# Tuning a minibinder against a gamma-butyrobetaine hydroxylase-like domain

Target sequence: MSEAPERIAVTNDRSDLRLTFAQGEPLTLSAHRLRAACKCAHCTRARIDNTFPATFEFLSITDVVPQGHFGINIAFSDGHARGIYPWSYLRAIAAA

Starting binder, 93 residues: DTINVELIFKKDKDKSTLKVKIDDEILEKEYVDADDNDVIYLESDDYFFVFMPKYGFLEIETKDGTVYNLKFEDFSESKSSTAKGASLLKKIN

Predicted complex (target, then binder):
């Protein structure tokens, strides 16, 4: 399912992304879960090279930018801003 | 500001082949789909590629950090698919 949300918000403490849809329950995804799930080319290379971090400490969301009509780019407090998350991938992360 | 991308994804029972053509450069990788790894990674002299078959999503990053991304609306992971398209995501640091 690739339906775009009606509303995209970051919580006041910047620890969570909240997606509200026309139908169904809203989704809440922590910065840590989103960062750990990033599949940009750099994160994919780090996993191949076994250098991807096992954990992230004190991570927050610093920016969210629409990407076309299919997803968002998310920037994190660790300086990582390469992640692109299609709507269906965000749902998959939430369901895991 | 845009690139022309052709993607050919072929899935057999336990393996997949991804071929990506950017302008005149053709990249091909055979991938064995043996775990929950949802990403096919390719690299050339000029580009990094990440393809997510379950989502029909392709990211292409140039070595100078420009990111292109594309959602293939007619793509199907469960059988052989061919898709064309291009889009641009501005440079991300």
């Amino acid at each position: 399912m690739s339906e775009a949300p009606e509303r995209i918000a970051v919580t006041n403490d910047r620890s969570d992304l909240r997606l509200t849809f026309a139908q169904g329950e809203p989704l809440t995804l922590s910065a840590h879960r989103l960062r750990a799930a990033c599949k940009c080319a750099h994160c994919t290379r780090a996993r191949i090279d076994n250098t991807f971090p096992a954990t992230f400490e004190f991570l927050s969301i610093t920016d969210v930018v629409p990407q076309g009509h299919f997803g968002i780019n998310i920037a994190f407090s660790d300086g990582h801003a390469r992640g692109i998350y299609p709507w269906s991938y965000l749902r998959a992360i939430a369901a895991a | 500001d845009t690139i022309n991308v052709e993607l050919i994804f072929k899935k057999d029972k336990d393996k997949s082949t991804l071929k990506v053509k950017i302008d005149d450069e053709i990249l091909e990788k055979e991938y064995v789909d043996a775990d929950d790894n949802d990403v096919i990674y390719l690299e050339s002299d000029d580009y990094f590629f990440v393809f997510m078959p379950k989502y029909g999503f392709l990211e292409i990053e140039t070595k100078d950090g420009t990111v292109y991304n594309l959602k293939f609306e007619d793509f199907s992971e469960s059988k052989s698919s061919t898709a064309k398209g291009a889009s641009l995501l501005k440079k991300i640091n």

The target was a gamma-butyrobetaine hydroxylase-like N-terminal domain-containing protein from Pseudomonadota, or possibly one domain of it. The binder laid its strands across a helix bearing target Ala41, Thr44, Arg45 and Ile48, and across a largely hydrophobic patch around target Phe70, Ile84, Pro86 and Tyr89.

All structures and binding changes here were computed, and none was checked by experiment. Each candidate was made from, and compared with, the best design so far, called the working design. Replacements always refer to the binder.

## The edges of the hydrophobic patch

The first candidate was Y55L+V67I. Binder Tyr55, in a loop, rested against target Ser88, Tyr89 and Ala92, while strand residue Val67 grazed target Ile84. The pair brought a large predicted loss, and the binder could not be placed reliably. Leucine may have been a poor substitute for the broad ring, but the two effects could not be separated.

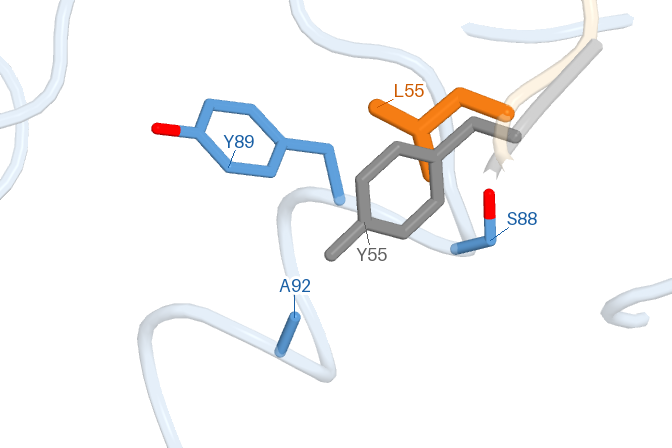
Y55L beside target Ser88, Tyr89 and Ala92, with the old side chain in gray, the new one in orange and target residues in blue. Only one of the repeated predictions is pictured each time, with dashes for its possible hydrogen bonds; only those that persist from model to model count as bonds in the text.

N93Y altered the binder's last residue, which lightly brushed target Gly79, Ala81 and Arg82. A predicted loss followed. The tyrosine found no lasting partner, suggesting that this edge offered no ready place for a ring.

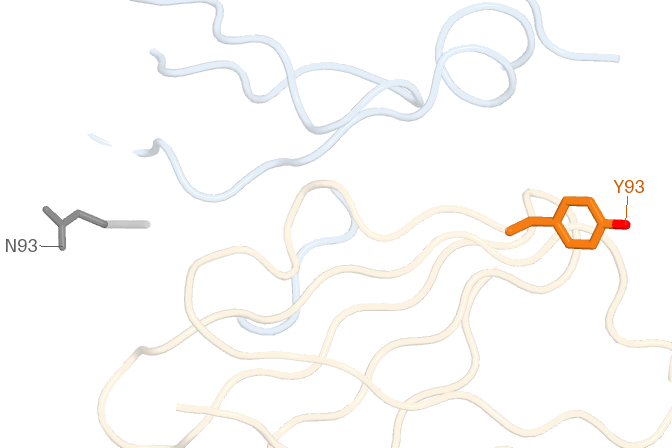
N93Y, with the old binder laid onto the new pose and no target residue near enough to draw.

K71R+L89M changed two strand residues: Lys71, lying against target Phe70, and Leu89, touching target Gln67 and Ile84. The result was a predicted loss. Arginine still met Phe70, whereas methionine made no steady contact, though either could have been responsible.

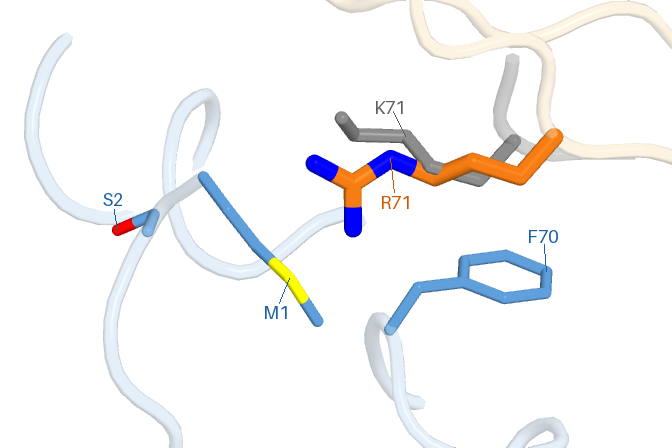
K71R with target Met1, Ser2 and Phe70.

## Across from the target helix

Y41A removed a ring from the binder's fourth strand that had leaned on target Thr44, Arg45 and Ile48. This gave a predicted gain and became the working design. Alanine only skimmed Thr44 and Ile48. Elsewhere, binder Glu59 gained a salt bridge to target Arg82, while binder Glu61 lost its hydrogen bond to target His42 and binder Leu89 lost its packing. The ring may have crowded the helix, so that removing it let the binder settle differently.

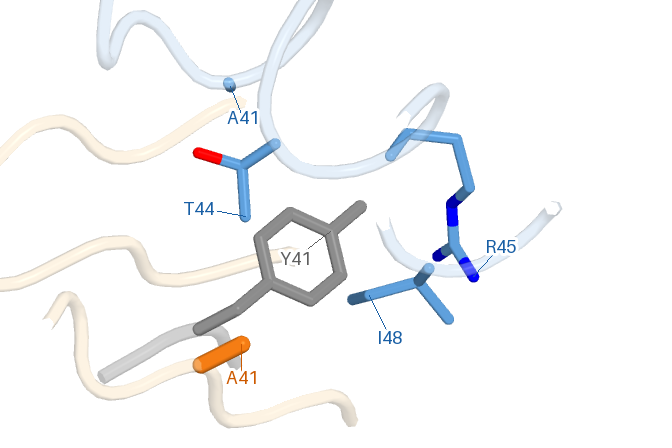
Binder Y41A opposite target Ala41, Thr44, Arg45 and Ile48.

On the next strand, F48W enlarged a ring that touched target Ala41 and Arg45. The predicted loss was large. Tryptophan kept both partners, reached target Ile48 and hydrogen-bonded to the target Ala41 backbone, but binder Tyr55 left target Ala92. Despite the added contacts, extra bulk may have disturbed the wider fit.

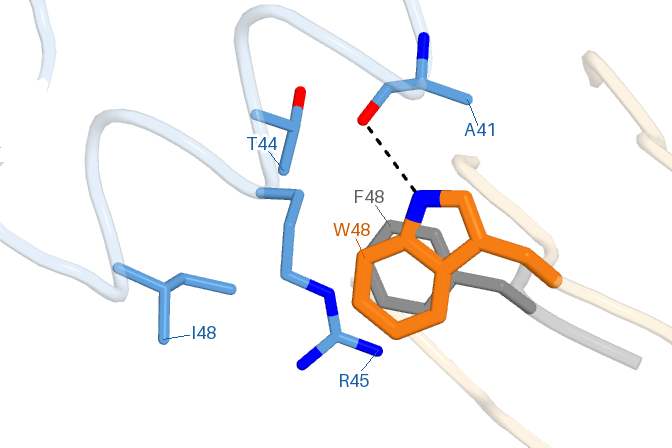
F48W against target Ala41, Thr44, Arg45 and Ile48.

## Binder loops and the surface around target Phe70

N37D put a negative charge on a loop residue with no stable target contact. Predicted binding was essentially unchanged, and Asn37 stayed. Aspartate likewise found no partner, which probably explained the indifference.

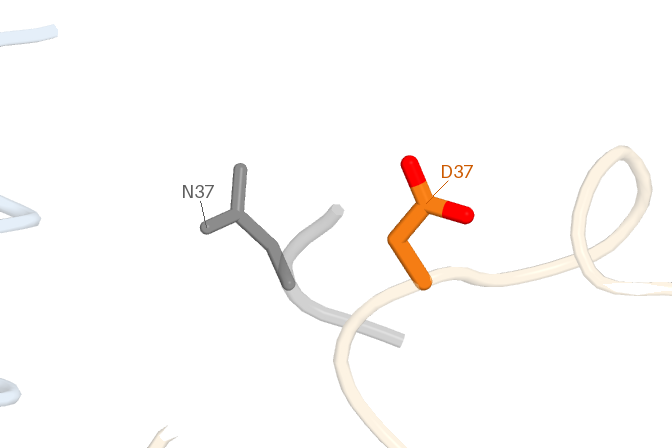
N37D, with the old binder overlaid on the new pose and no target residue close enough to show.

Y55K+K90R replaced the tyrosine resting on target Ser88, Tyr89 and Ala92, along with a ninth-strand lysine that just reached target Gln67. A large predicted loss resulted, with no dependable pose. Both candidates lacking Tyr55 had now fared this way, hinting that its ring mattered, although neither changed it alone.

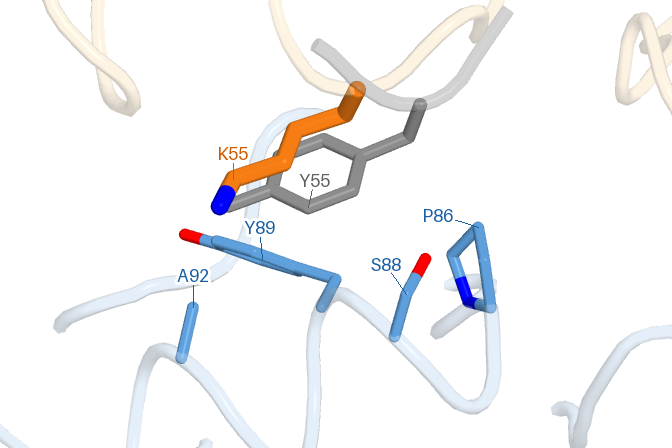
Y55K laid onto the earlier design's pose, near target Pro86, Ser88, Tyr89 and Ala92.

K71D reversed the charge of the side chain lying on target Phe70 and produced a predicted loss. Aspartate still touched the ring, and binder Tyr55 picked up target Pro86. A short carboxylate side chain probably suited this aromatic surface less than lysine's long hydrocarbon stem.

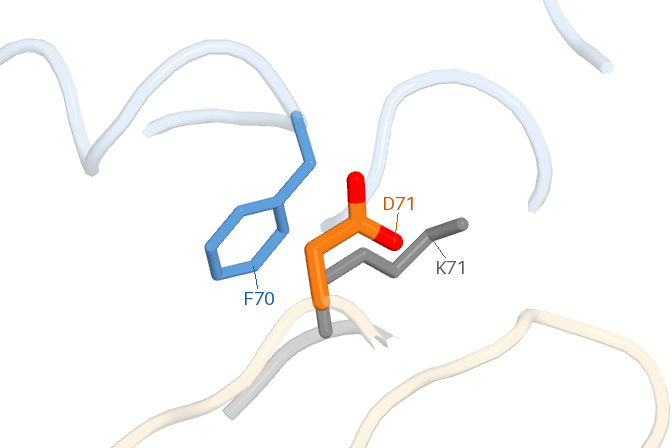
K71D next to target Phe70.

M52H+F57I involved neighboring strands, where Met52 touched target Lys39 and Tyr89, and Phe57 covered target Phe70, Ile84 and Pro86. Together the replacements led to a predicted loss. Histidine hydrogen-bonded to target Thr44 and the Lys39 backbone but left Tyr89, while isoleucine reached only Lys39 and Pro86. The new polar bonds may not have repaid the lost hydrophobic packing.

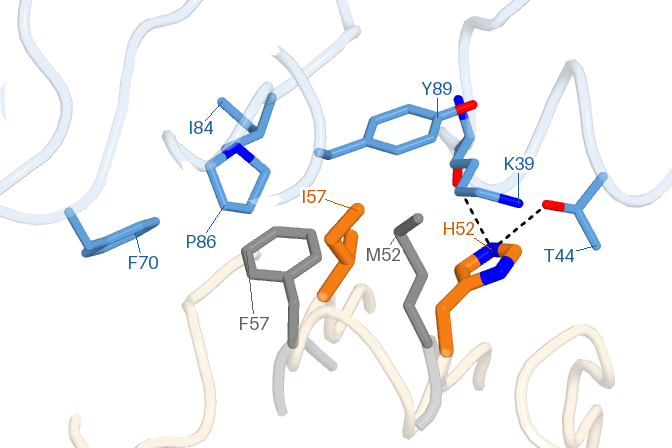
M52H+F57I among target Lys39, Thr44, Phe70, Ile84, Pro86 and Tyr89.

F49A+K71M trimmed a strand phenylalanine with no regular target contact and exchanged the lysine on target Phe70. With a predicted gain, both replacements entered the working design. Ala49 stayed out of contact, while Met71 touched target Pro86 as well as Phe70. A long, uncharged side chain plausibly suited that patch, though F49A may have contributed.

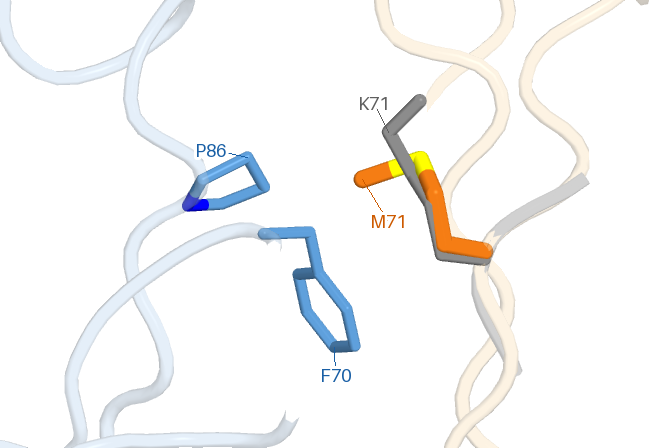
K71M with target Phe70 and Pro86.

## Around the start of the target helix

V50E introduced an acid on the fifth strand, where valine sat against target Ala41 and Thr44. It caused a large predicted loss. Glutamate touched target Cys40 and hydrogen-bonded to Thr44 and the Ala41 backbone, but binder Glu59 lost its salt bridge to target Arg82. Burying a charge near another acid probably cost more than those bonds returned.

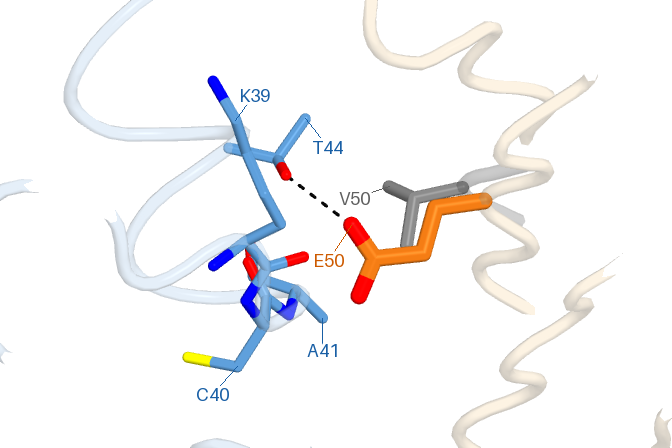
V50E facing target Lys39, Cys40, Ala41 and Thr44.

E59N shortened and neutralized the sixth-strand glutamate, which touched target Cys40 and Ala41, bonded to the latter's backbone and paired with target Arg82. The outcome was a large predicted loss. Asparagine kept only the backbone hydrogen bond, suggesting that glutamate's charge, reach or both were important.

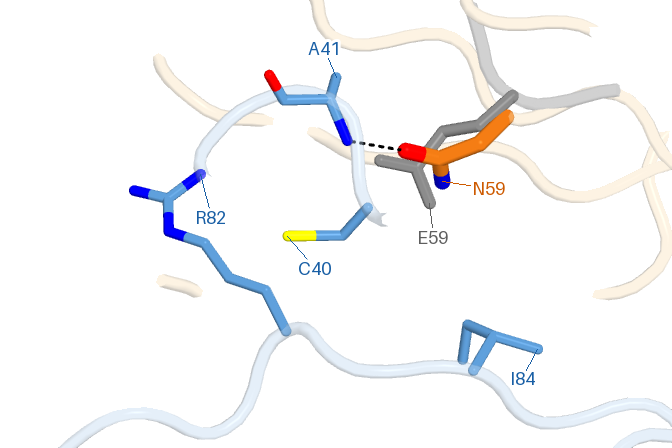
E59N with target Cys40, Ala41, Arg82 and Ile84.

V50I added a single carbon to the valine facing target Ala41 and Thr44. This came out as a predicted loss. The partners were unchanged and offered no explanation, though the two replacements tried here suggested little room beyond valine.

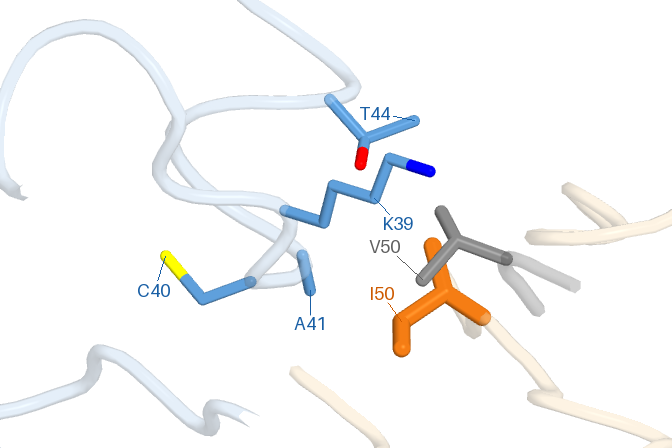
V50I beside target Lys39, Cys40, Ala41 and Thr44.

F48Y+N69Q added a hydroxyl to the ring on target Ala41 and Arg45, and lengthened the strand asparagine on target Ile84. The candidate showed a predicted loss. Tyrosine kept the ring's partners, while glutamine traded Ile84 for a hydrogen bond to the target Arg82 backbone. Binder Met52 lost target Lys39 and Tyr89 as binder Asn37 gained Ser88 and Tyr89, so the interface may have shifted unfavorably.

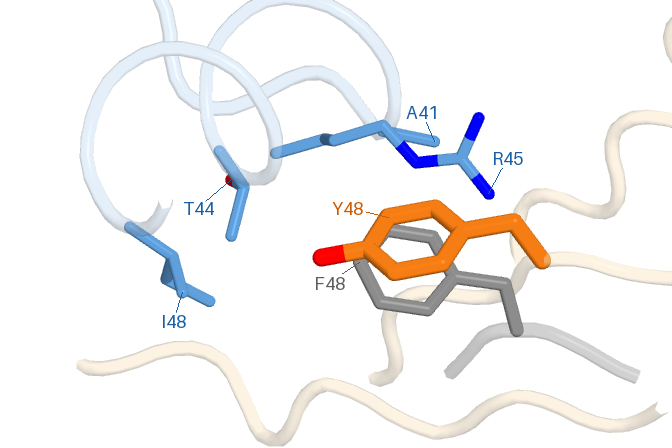
F48Y near target Ala41, Thr44, Arg45 and Ile48.

## Outer loops and the fourth strand

E73K reversed the charge of a loop residue touching target Met1. Predicted binding held about level, and the replacement was not kept. Lysine had no persistent contact, while binder Asp38 gained a salt bridge to target Lys39, apparently without net benefit.

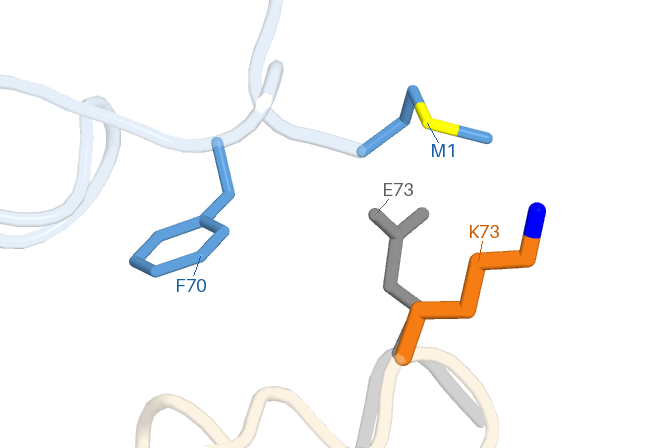
E73K with target Met1 and Phe70.

A41L enlarged the binder alanine that skimmed target Thr44 and Ile48. A large predicted loss followed, although leucine packed against Ile48. Alanine had now outperformed both tyrosine and leucine, so this position probably needed to leave space for the helix.

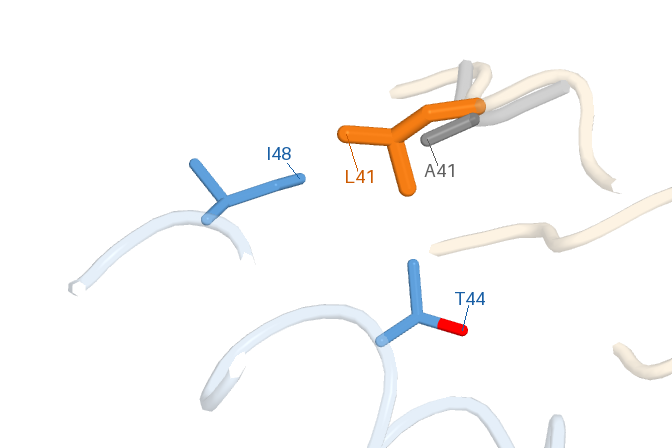
Binder A41L opposite target Thr44 and Ile48.

N37E changed the loop asparagine, which by now made a backbone hydrogen bond with target Lys39. Neither a gain nor a loss was predicted, and Asn37 remained. Glutamate held no steady contact, implying that the bond had contributed little.

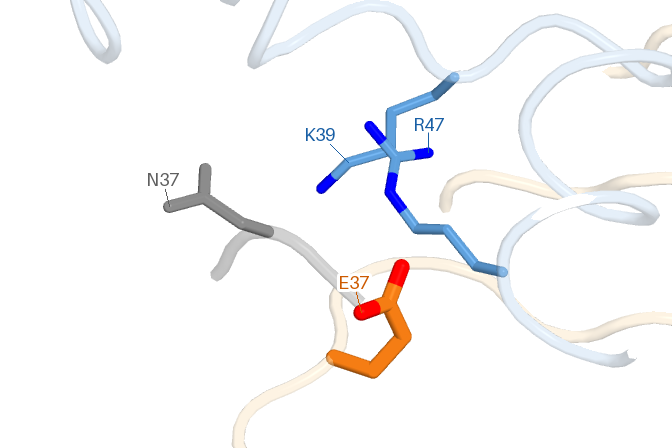
N37E near target Lys39 and Arg47, with the old binder laid onto the new pose.

## The strands over target Ile84

F57L+K90R replaced the ring covering target Phe70, Ile84 and Pro86, and the lysine grazing target Gln67. The pair earned a predicted gain and was carried forward. Leucine kept Ile84 and Pro86. Arginine lay along target Gln67, Asn73 and Ile84, hydrogen-bonding to Asn73 and the target Ala81 backbone. Binder Leu89 regained Gln67 and Ile84, while binder Met71 left Pro86.

Arginine's reach and multiple hydrogen-bond donors may have secured this edge, but its effect was never isolated. It had also appeared in the large predicted loss with Y55K, so any benefit depended on the rest of the interface.

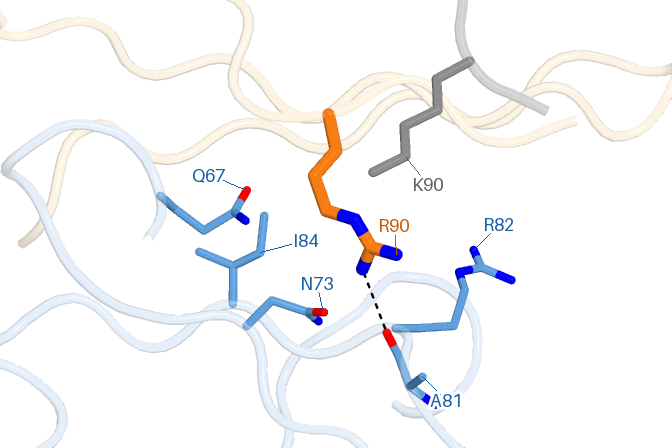
K90R with target Gln67, Asn73, Ala81, Arg82 and Ile84, the old binder overlaid on the new pose.

N69I+M71V put branched hydrophobic residues on the seventh strand, where asparagine touched target Ile84 and methionine touched target Phe70. This yielded a predicted loss. Both positions kept their partners and binder Leu57 gained Phe70, but binder Val67, Glu73 and Leu89 lost target Arg82, Phe70 and Ile84, respectively. The stiffer side chains may have unsettled nearby packing.

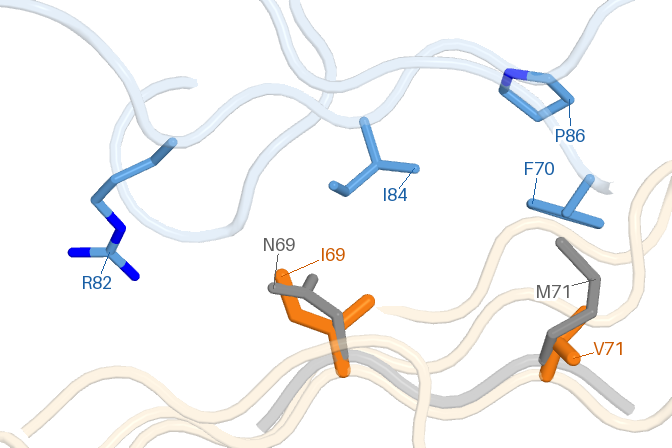
N69I+M71V with target Phe70, Arg82, Ile84 and Pro86.

## The whole interface

The best design carried Y41A+F49A+F57L+K71M+K90R. It showed a large predicted gain over the start, with a confidently modelled interface.

Final binder: DTINVELIFKKDKDKSTLKVKIDDEILEKEYVDADDNDVIALESDDYFAVFMPKYGLLEIETKDGTVYNLMFEDFSESKSSTAKGASLLRKIN

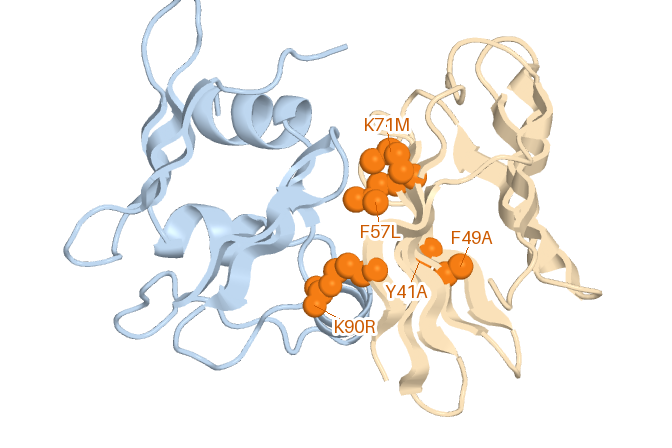
The final complex, with the target in pale blue, the binder in pale orange and side chains that differ from the start as orange spheres.

Against the target helix, the predictions favored a close fit without excess bulk: alanine at binder position 41, phenylalanine at 48 and valine at 50. They also favored the long, acidic Glu59, which linked the target Ala41 backbone and Arg82. Binder Glu43 and Glu61 supplied further salt bridges to target Arg45 and Arg82, but were never varied.

Over the hydrophobic patch, the favored binder offered aromatic Tyr55 and nonpolar Met52, Leu57, Met71 and Leu89, with Arg90 hydrogen-bonding at the edge. Those preferences came mostly from paired replacements and were less certain. The predictions argued against larger side chains facing the helix, acids at binder positions 50 and 71, losing the Tyr55 ring, and adding hydrogen bonds at the expense of existing packing or the Glu59 salt bridge.